The target is a CheW-like domain-containing protein from unclassified Nitrospirota: MADIVKKTEEDKIKFAVFSIGTVEFALDIMRIKEIVKPLKITAIPKAPRFIEGVINLRGSIIPIVDLRKRFGLKIPETPLPTERIIIARLNGKIIGLIVDLVSDVISMGKGDICPPPEIVKGVSAQFIKGLGKIGSRLLLLMDLDRILTVSEKISLKASIKEKSRDKAVKEYEEENTDTSDFIRQAQDTEGE

The starting binder is a nanobody: QVQLVESGGGLVQAGGSLRLSCAASGFTLSSADTHWYRQAPGKEREWVAAIESGGGTTHYADSVKGRFTISRDNAKNTVYLQMNSLKPEDTAVYYCNVEIESDGGPLKMYWGQGTQVTVSA

Predicted complex (target, then binder):
Amino acid sequence: MADIVKKTEEDKIKFAVFSIGTVEFALDIMRIKEIVKPLKITAIPKAPRFIEGVINLRGSIIPIVDLRKRFGLKIPETPLPTERIIIARLNGKIIGLIVDLVSDVISMGKGDICPPPEIVKGVSAQFIKGLGKIGSRLLLLMDLDRILTVSEKISLKASIKEKSRDKAVKEYEEENTDTSDFIRQAQDTEGE
Amino acid sequence: QVQLVESGGGLVQAGGSLRLSCAASGFTLSSADTHWYRQAPGKEREWVAAIESGGGTTHYADSVKGRFTISRDNAKNTVYLQMNSLKPEDTAVYYCNVEIESDGGPLKMYWGQGTQVTVSA
């Protein structure tokens, strides 16, 4: 049972598929603003280990979470050529998520999703809102809203504010701007 | 109207060779990064190789280094994956993927429909 926006012809939701090591995850495409190649990350003093820092994306300062560290999964010794940053929408704010690769866009309905066990593929269920089963593939539906605890959100907000206090840095405000077309084209088998 | 058409897959015995092709239309491959991925039944999609835009720097997954070679023919607007010394574990659907970046902007990712490679023991 997914807590994701229900809509469309067959009550299916589109998800971007990304991987960390051999573990496949899914995130509602409507939660994704864009995907970019890795950019220079500026560290934040005293941030939790999984907070890599911030990036400057076209004038906006965006905090970056390393999902490999957040989930306790293997971190490659050398950055993969496929490493990407997913720029995601979180409660009217923008956050960047480091992943090993972005590989697919799929559609899933309620019949494809079941509740997760307490731990699945080494990832705690607290970060997962469901399991998607597509054929023999098992996809961990990420709960973006639970990636940061309340205390971590407060600490991160304070650290970013302190870093930018001498400069006018606008937090990115979510608008009804849809960049999901980039992800939707990832599986165009008709070549359009 | 970007199109990517993979071809060259098939059945081959272990130790054999195949050459995959990814023919592109609607854009120029030399201005984009091109990747090959593969996916075996029930497994995650796995990155195999990449050739960068422009100068054509190549990259390979450890599992294929020394056996596979990615190349680009700009006149034919086609990227190739030469696969030598094939093993049963190379059995998968192979996908061509192209990434087009506009001046540090969002990536546009395009996928072909894939070509089956089956390596028998």

Residues are numbered sequentially along each chain, not by an antibody scheme. Every structure and outcome here is computed, and none is measured.

The site lies largely on the target's β-strands. The binder's CDR3 loop runs beside target residues Glu34 to Lys37, while binder Asp33 and Glu99 form salt bridges with target Lys37 and Arg84, respectively. The framework also takes part: its Tyr37 and Trp47 cover target Pro81, Thr82 and Leu101, and its Arg45 pairs with target Asp104. Each mutant is compared with the reference, the best design so far.

The first mutant combines K108Y and Y110R in CDR3, where Lys108 grazes target Phe182 and Tyr110 grazes target Ala186. Relative to the reference, the pair is predicted to be detrimental to binding. No reliable pose emerges, so contacts cannot explain the loss.

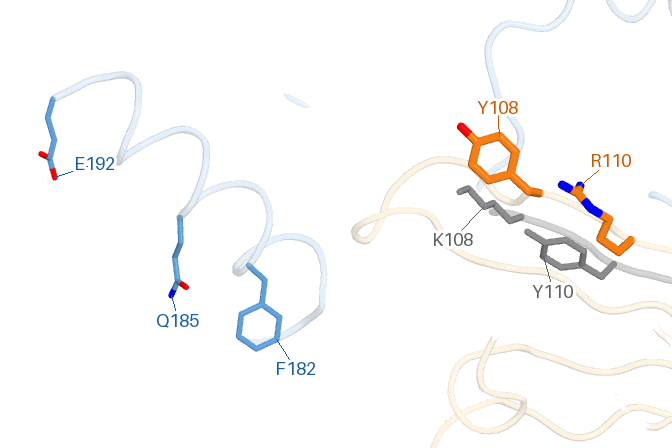
K108Y and Y110R near target Phe182, Gln185 and Glu192, with old side chains gray, new ones orange and target residues blue. These views use one predicted model apiece and draw its polar contacts as dashes; the description keeps to bonds found in a majority of the models.

M109L changes a CDR3 methionine that lightly touches target Val102 and Phe182. In this model, it appears to leave the nanobody worse at binding. Leu109 makes backbone hydrogen bonds with target Phe182 and Arg184, which does not account for the decline.

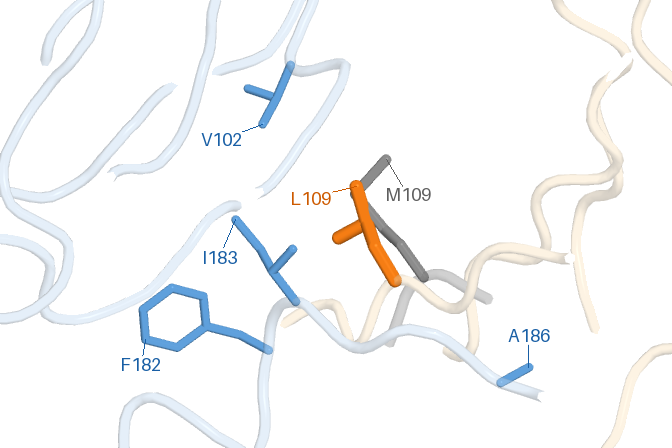
M109L among target Val102, Phe182, Ile183 and Ala186.

E99Y and P106G replace two CDR3 residues, the glutamate paired with target Arg84 and a proline resting on target Glu34. Checked in silico, this looks like a large downgrade. The binder cannot be placed with confidence. A lost charge pair and a looser loop are both plausible causes.

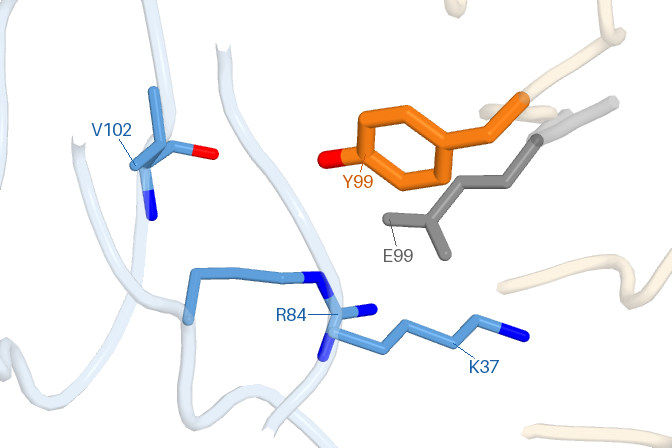
E99Y, laid onto the reference pose, near target Lys37, Arg84 and Val102.

P106K exchanges that same proline beside target Glu34 for lysine. The prediction is a better binder, and this mutant becomes the reference. Lys106 still lies against Glu34, probably with the advantage of opposite charge. Nearby, binder Met109 settles onto target Val102 and Ile183, and binder Trp111 gains a hydrogen bond to the backbone of target Ser103.

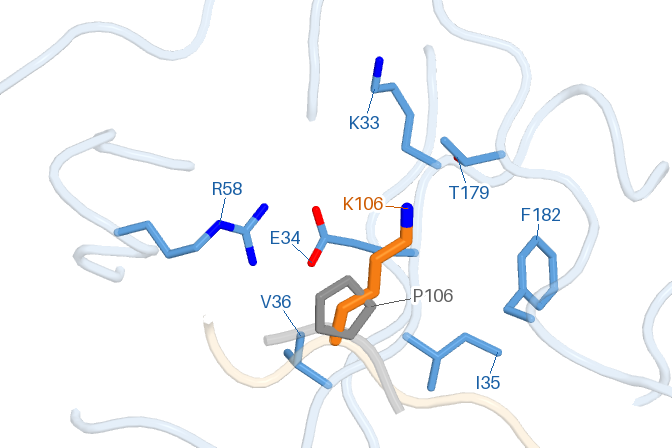
P106K with target Glu34 and neighbors including Lys33, Ile35 and Arg58.

S102D and K108S come together in CDR3. Binder Ser102 has no steady partner, while Lys108 now forms a salt bridge with target Asp181. The pair is predicted to benefit binding, and both mutations are carried forward. Asp102 also lacks a steady partner, and Ser108 only brushes target Phe182 and Arg184. These contacts do not explain the gain, and neither mutation can be credited alone.

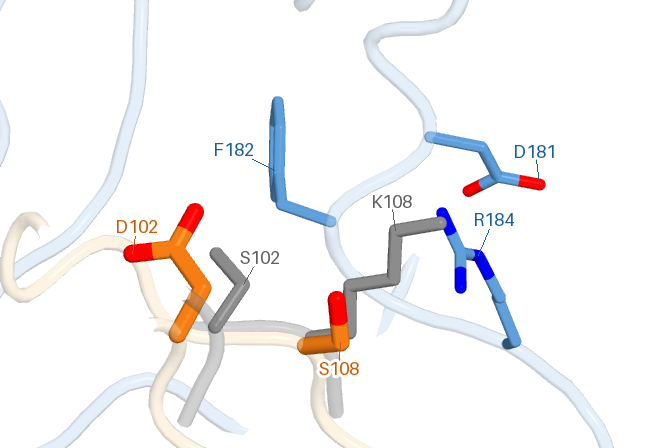
K108S and S102D, with target Asp181, Phe182 and Arg184.

L107I and M109L alter the hydrophobic face of CDR3. Leu107 lies on target Ile35, Val36 and Lys37. Met109 now nestles among target Ile35, Arg84, Val102 and Ile183, its backbone bonded to target Phe182 and Arg184. In this model, the mutant appears far worse at binding. Ile107 keeps the old contacts, but Leu109 retains only Val102, and binder Tyr37 leaves target Leu101. The two changes in branching may together spoil the loop's fit.

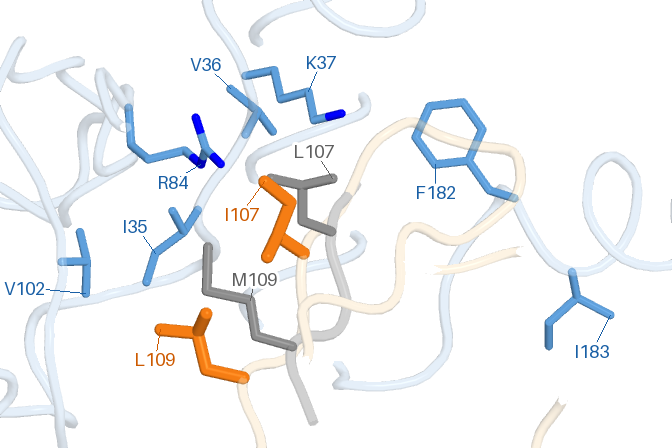
L107I and M109L against target Ile35, Val36, Lys37, Val102 and Ile183.

D33S removes the CDR1 carboxylate paired with target Lys37, and G105R enlarges a CDR3 glycine that skims target Ile35 and Val36. In silico the combination looks like a wash, so the reference stands. Ser33 hydrogen-bonds to Lys37, and Arg105 reaches target Leu39 and Leu57. The new packing may offset the lost charge pair, or both changes may matter little.

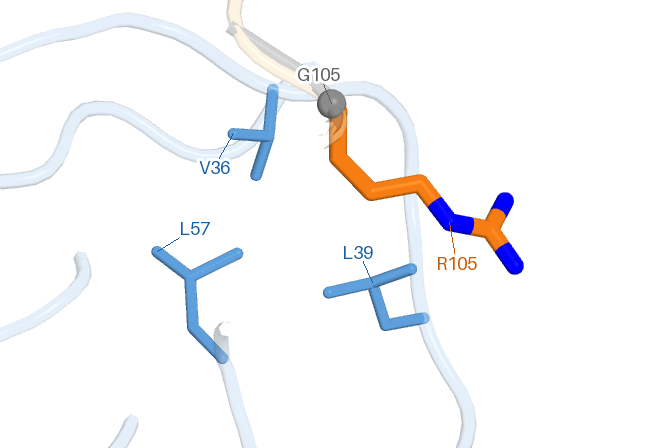
G105R near target Val36, Leu39 and Leu57.

S31T adds a methyl group to a CDR1 serine with no lasting target contact. By the prediction, it is probably a neutral change, and it is not kept. Thr31 likewise stays clear of the target, presumably leaving the interface undisturbed.

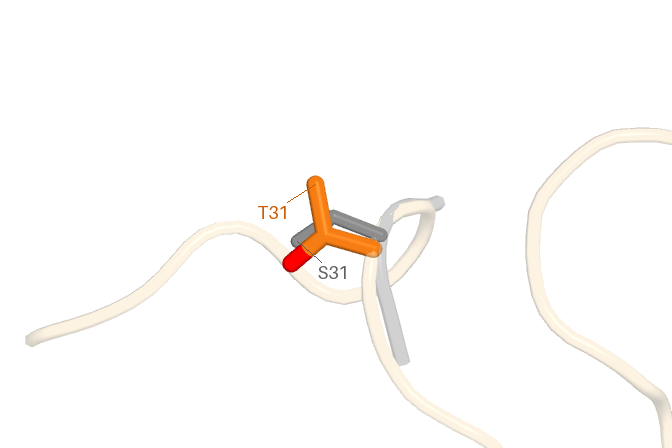
S31T, with no target residue close enough to draw.

G105K puts lysine in place of the glycine skimming target Ile35 and Val36. It is expected to be neutral for binding, and the reference is unchanged. Lys105 makes only glancing contact with those residues and with target Leu39 and Leu57, while binder Arg45 adds packing against target Asp104. Position 105 seems to have room for a long cation without needing one.

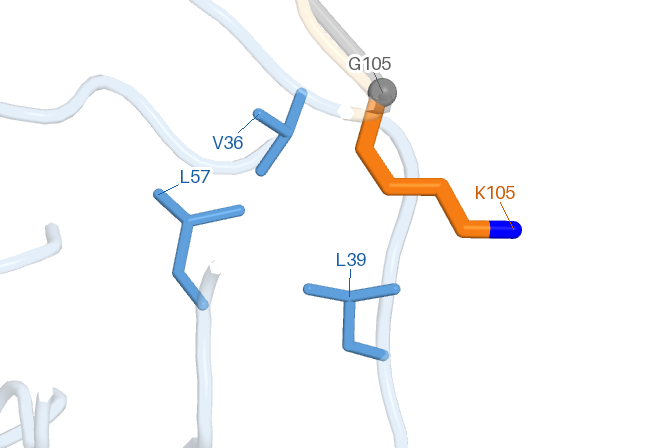
G105K near target Val36, Leu39 and Leu57.

D33E lengthens the CDR1 acid paired with target Lys37 by one methylene. In this model, it appears to leave the nanobody better at binding, and it joins the reference. Glu33 forms salt bridges with both Lys37 and Arg84 of the target. The extra reach probably lets one carboxylate serve both cations.

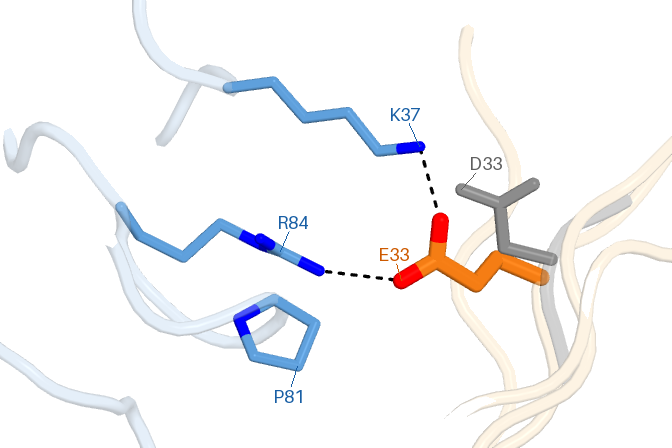
D33E with target Lys37, Pro81 and Arg84.

E99W swaps the CDR3 partner of target Arg84 for tryptophan. Checked in silico, it looks like a severe downgrade. Trp99 presses against target Ile35, Arg84 and Val102, and binder Glu101 finds target Lys37. However, the salt bridge from position 99 is gone, binder Arg45 loses target Ser103, and binder Glu44 sits near the like charge of target Glu24. Aromatic bulk seems a poor substitute for charge here.

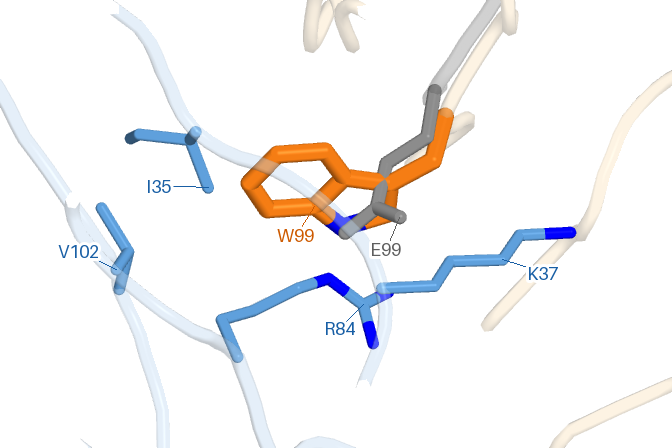
E99W among target Ile35, Lys37, Arg84 and Val102.

M109L returns on the current reference, where the methionine contacts target Ile35, Arg84, Val102 and Ile183. This time the computed change is probably neutral, and methionine stays. Leu109 keeps the backbone bonds and all the packing except that with Arg84. Since the same mutation sets back the starting design, its effect apparently depends on the surrounding sequence.

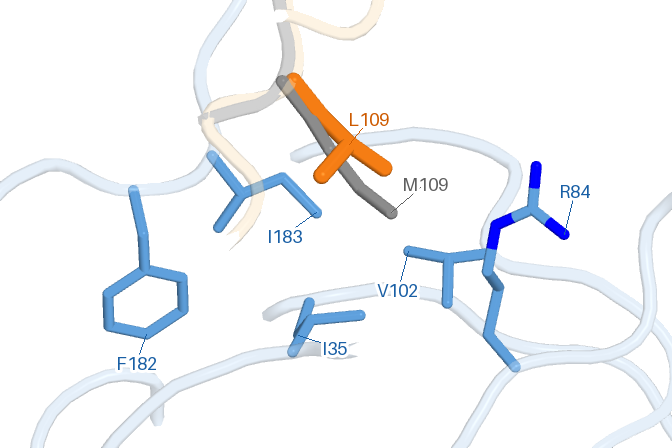
M109L among target Ile35, Arg84, Val102, Phe182 and Ile183.

L107A, combined with M109L, trims the leucine lying across target Ile35, Val36 and Lys37. The pair is predicted to be highly detrimental to binding, and it yields no trustworthy pose. Because M109L alone is tolerated in this reference, lost hydrophobic surface at binder position 107 is the likely cause, perhaps compounded by Leu109.

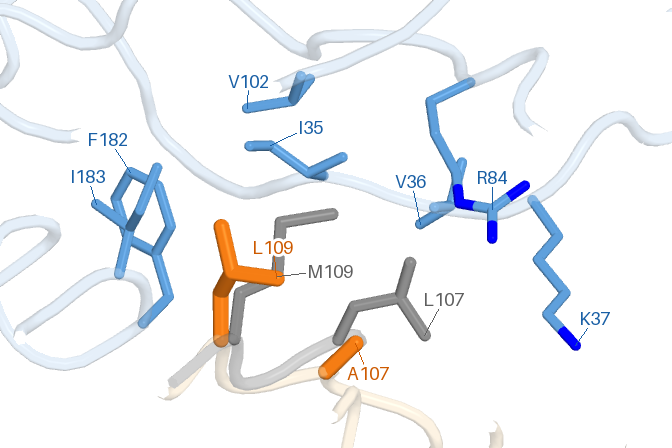
L107A and M109L, laid onto the reference pose, near target Ile35, Val36, Lys37 and Val102.

E99Y, now on its own, replaces the glutamate bridged to target Arg84. In this model, it appears to leave the nanobody much worse at binding. The pose is uncertain, but the result agrees with E99W in suggesting that this position needs its negative charge, a smaller side chain than an aromatic one, or both.

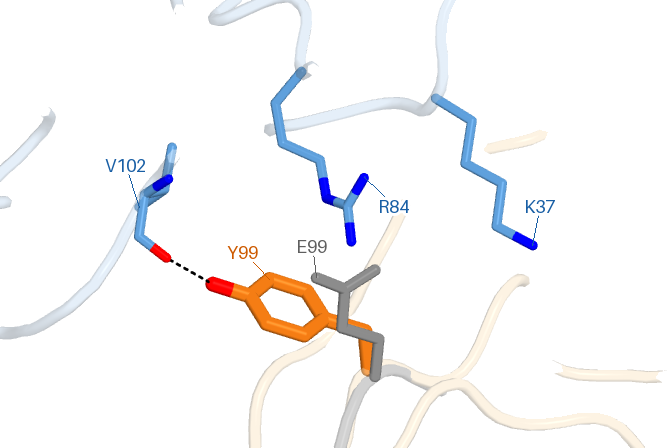
E99Y near target Lys37, Arg84 and Val102.

K106P restores the original proline in place of the lysine against target Glu34, and M109L accompanies it. In silico, this looks like a major downgrade. Pro106 still touches Glu34, while Leu109 holds target Val102 and Ile183 but not Ile35 or Arg84. Comparison with M109L alone points to the loss of lysine, and plausibly of its charge.

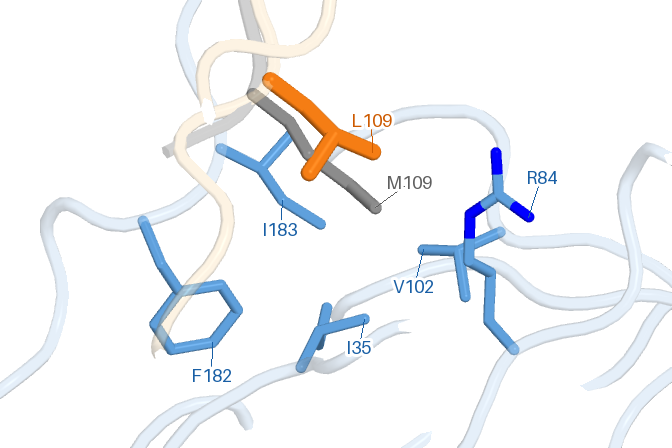
M109L with target Ile35, Arg84, Val102, Phe182 and Ile183.

K106H and M109Q change the same lysine at target Glu34 and the methionine amid target Ile35, Val102 and Ile183. The prediction is a far worse binder, with no dependable pose to inspect. Histidine is mostly uncharged, and glutamine brings a polar amide to a largely hydrophobic patch, so either could be responsible.

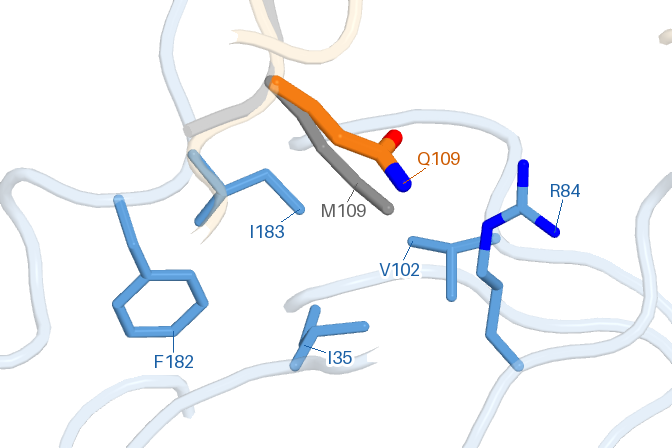
M109Q, laid onto the reference pose, near target Ile35, Arg84, Val102 and Ile183.

K106E reverses the charge of the lysine lying against target Glu34. Relative to the reference, it is predicted to be strongly detrimental to binding. The pose shifts and Glu106 has no steady partner. Binder Met109 loses its backbone bonds to target Phe182 and Arg184, and binder Tyr110 comes away from Arg184. Repulsion from Glu34 is a reasonable inference.

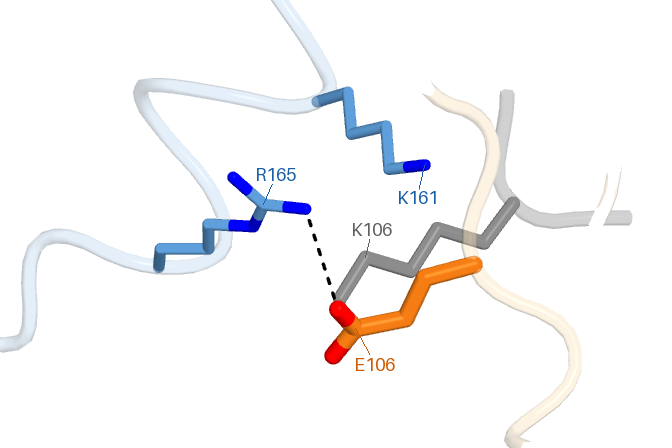
K106E, with the old binder laid onto the mutant's pose, near target Lys161 and Arg165.

The best design overall carries D33E, S102D, P106K and K108S: QVQLVESGGGLVQAGGSLRLSCAASGFTLSSAETHWYRQAPGKEREWVAAIESGGGTTHYADSVKGRFTISRDNAKNTVYLQMNSLKPEDTAVYYCNVEIEDDGGKLSMYWGQGTQVTVSA

It is predicted to bind far better than the starting nanobody, and its interface is modelled with confidence.

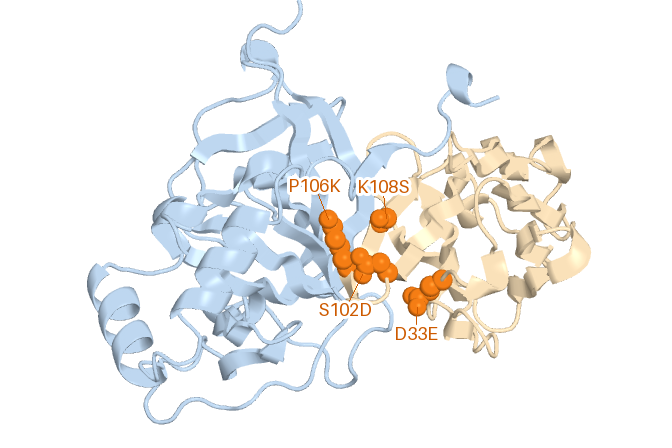
The final complex, with the target pale blue, the binder pale orange and the side chains that differ from the start as orange spheres.

The predictions favor a binder that matches this target's charges around a hydrophobic center. Glutamates at binder positions 33 and 99 meet the basic patch of target Lys37 and Arg84, and lysine at 106 faces target Glu34. Leucine at 107 covers target Ile35 to Lys37, while methionine at 109 fits against target Ile35, Val102 and Ile183, where leucine serves only in some sequences. Backbone hydrogen bonds from binder residues 107, 109 and 111 fasten this stretch between target Ile35 and the segment from Phe182 to Ala186. Framework Tyr37, Arg45, Trp47 and Trp111 extend the interface, although no mutant tests them, and binder Asp102 and Ser108 are supported only as a pair.

The predictions disfavor aromatics at binder position 99, proline or glutamate at 106, and replacing Leu107 and Met109 together. The changes tried at 31 and 105 make little difference.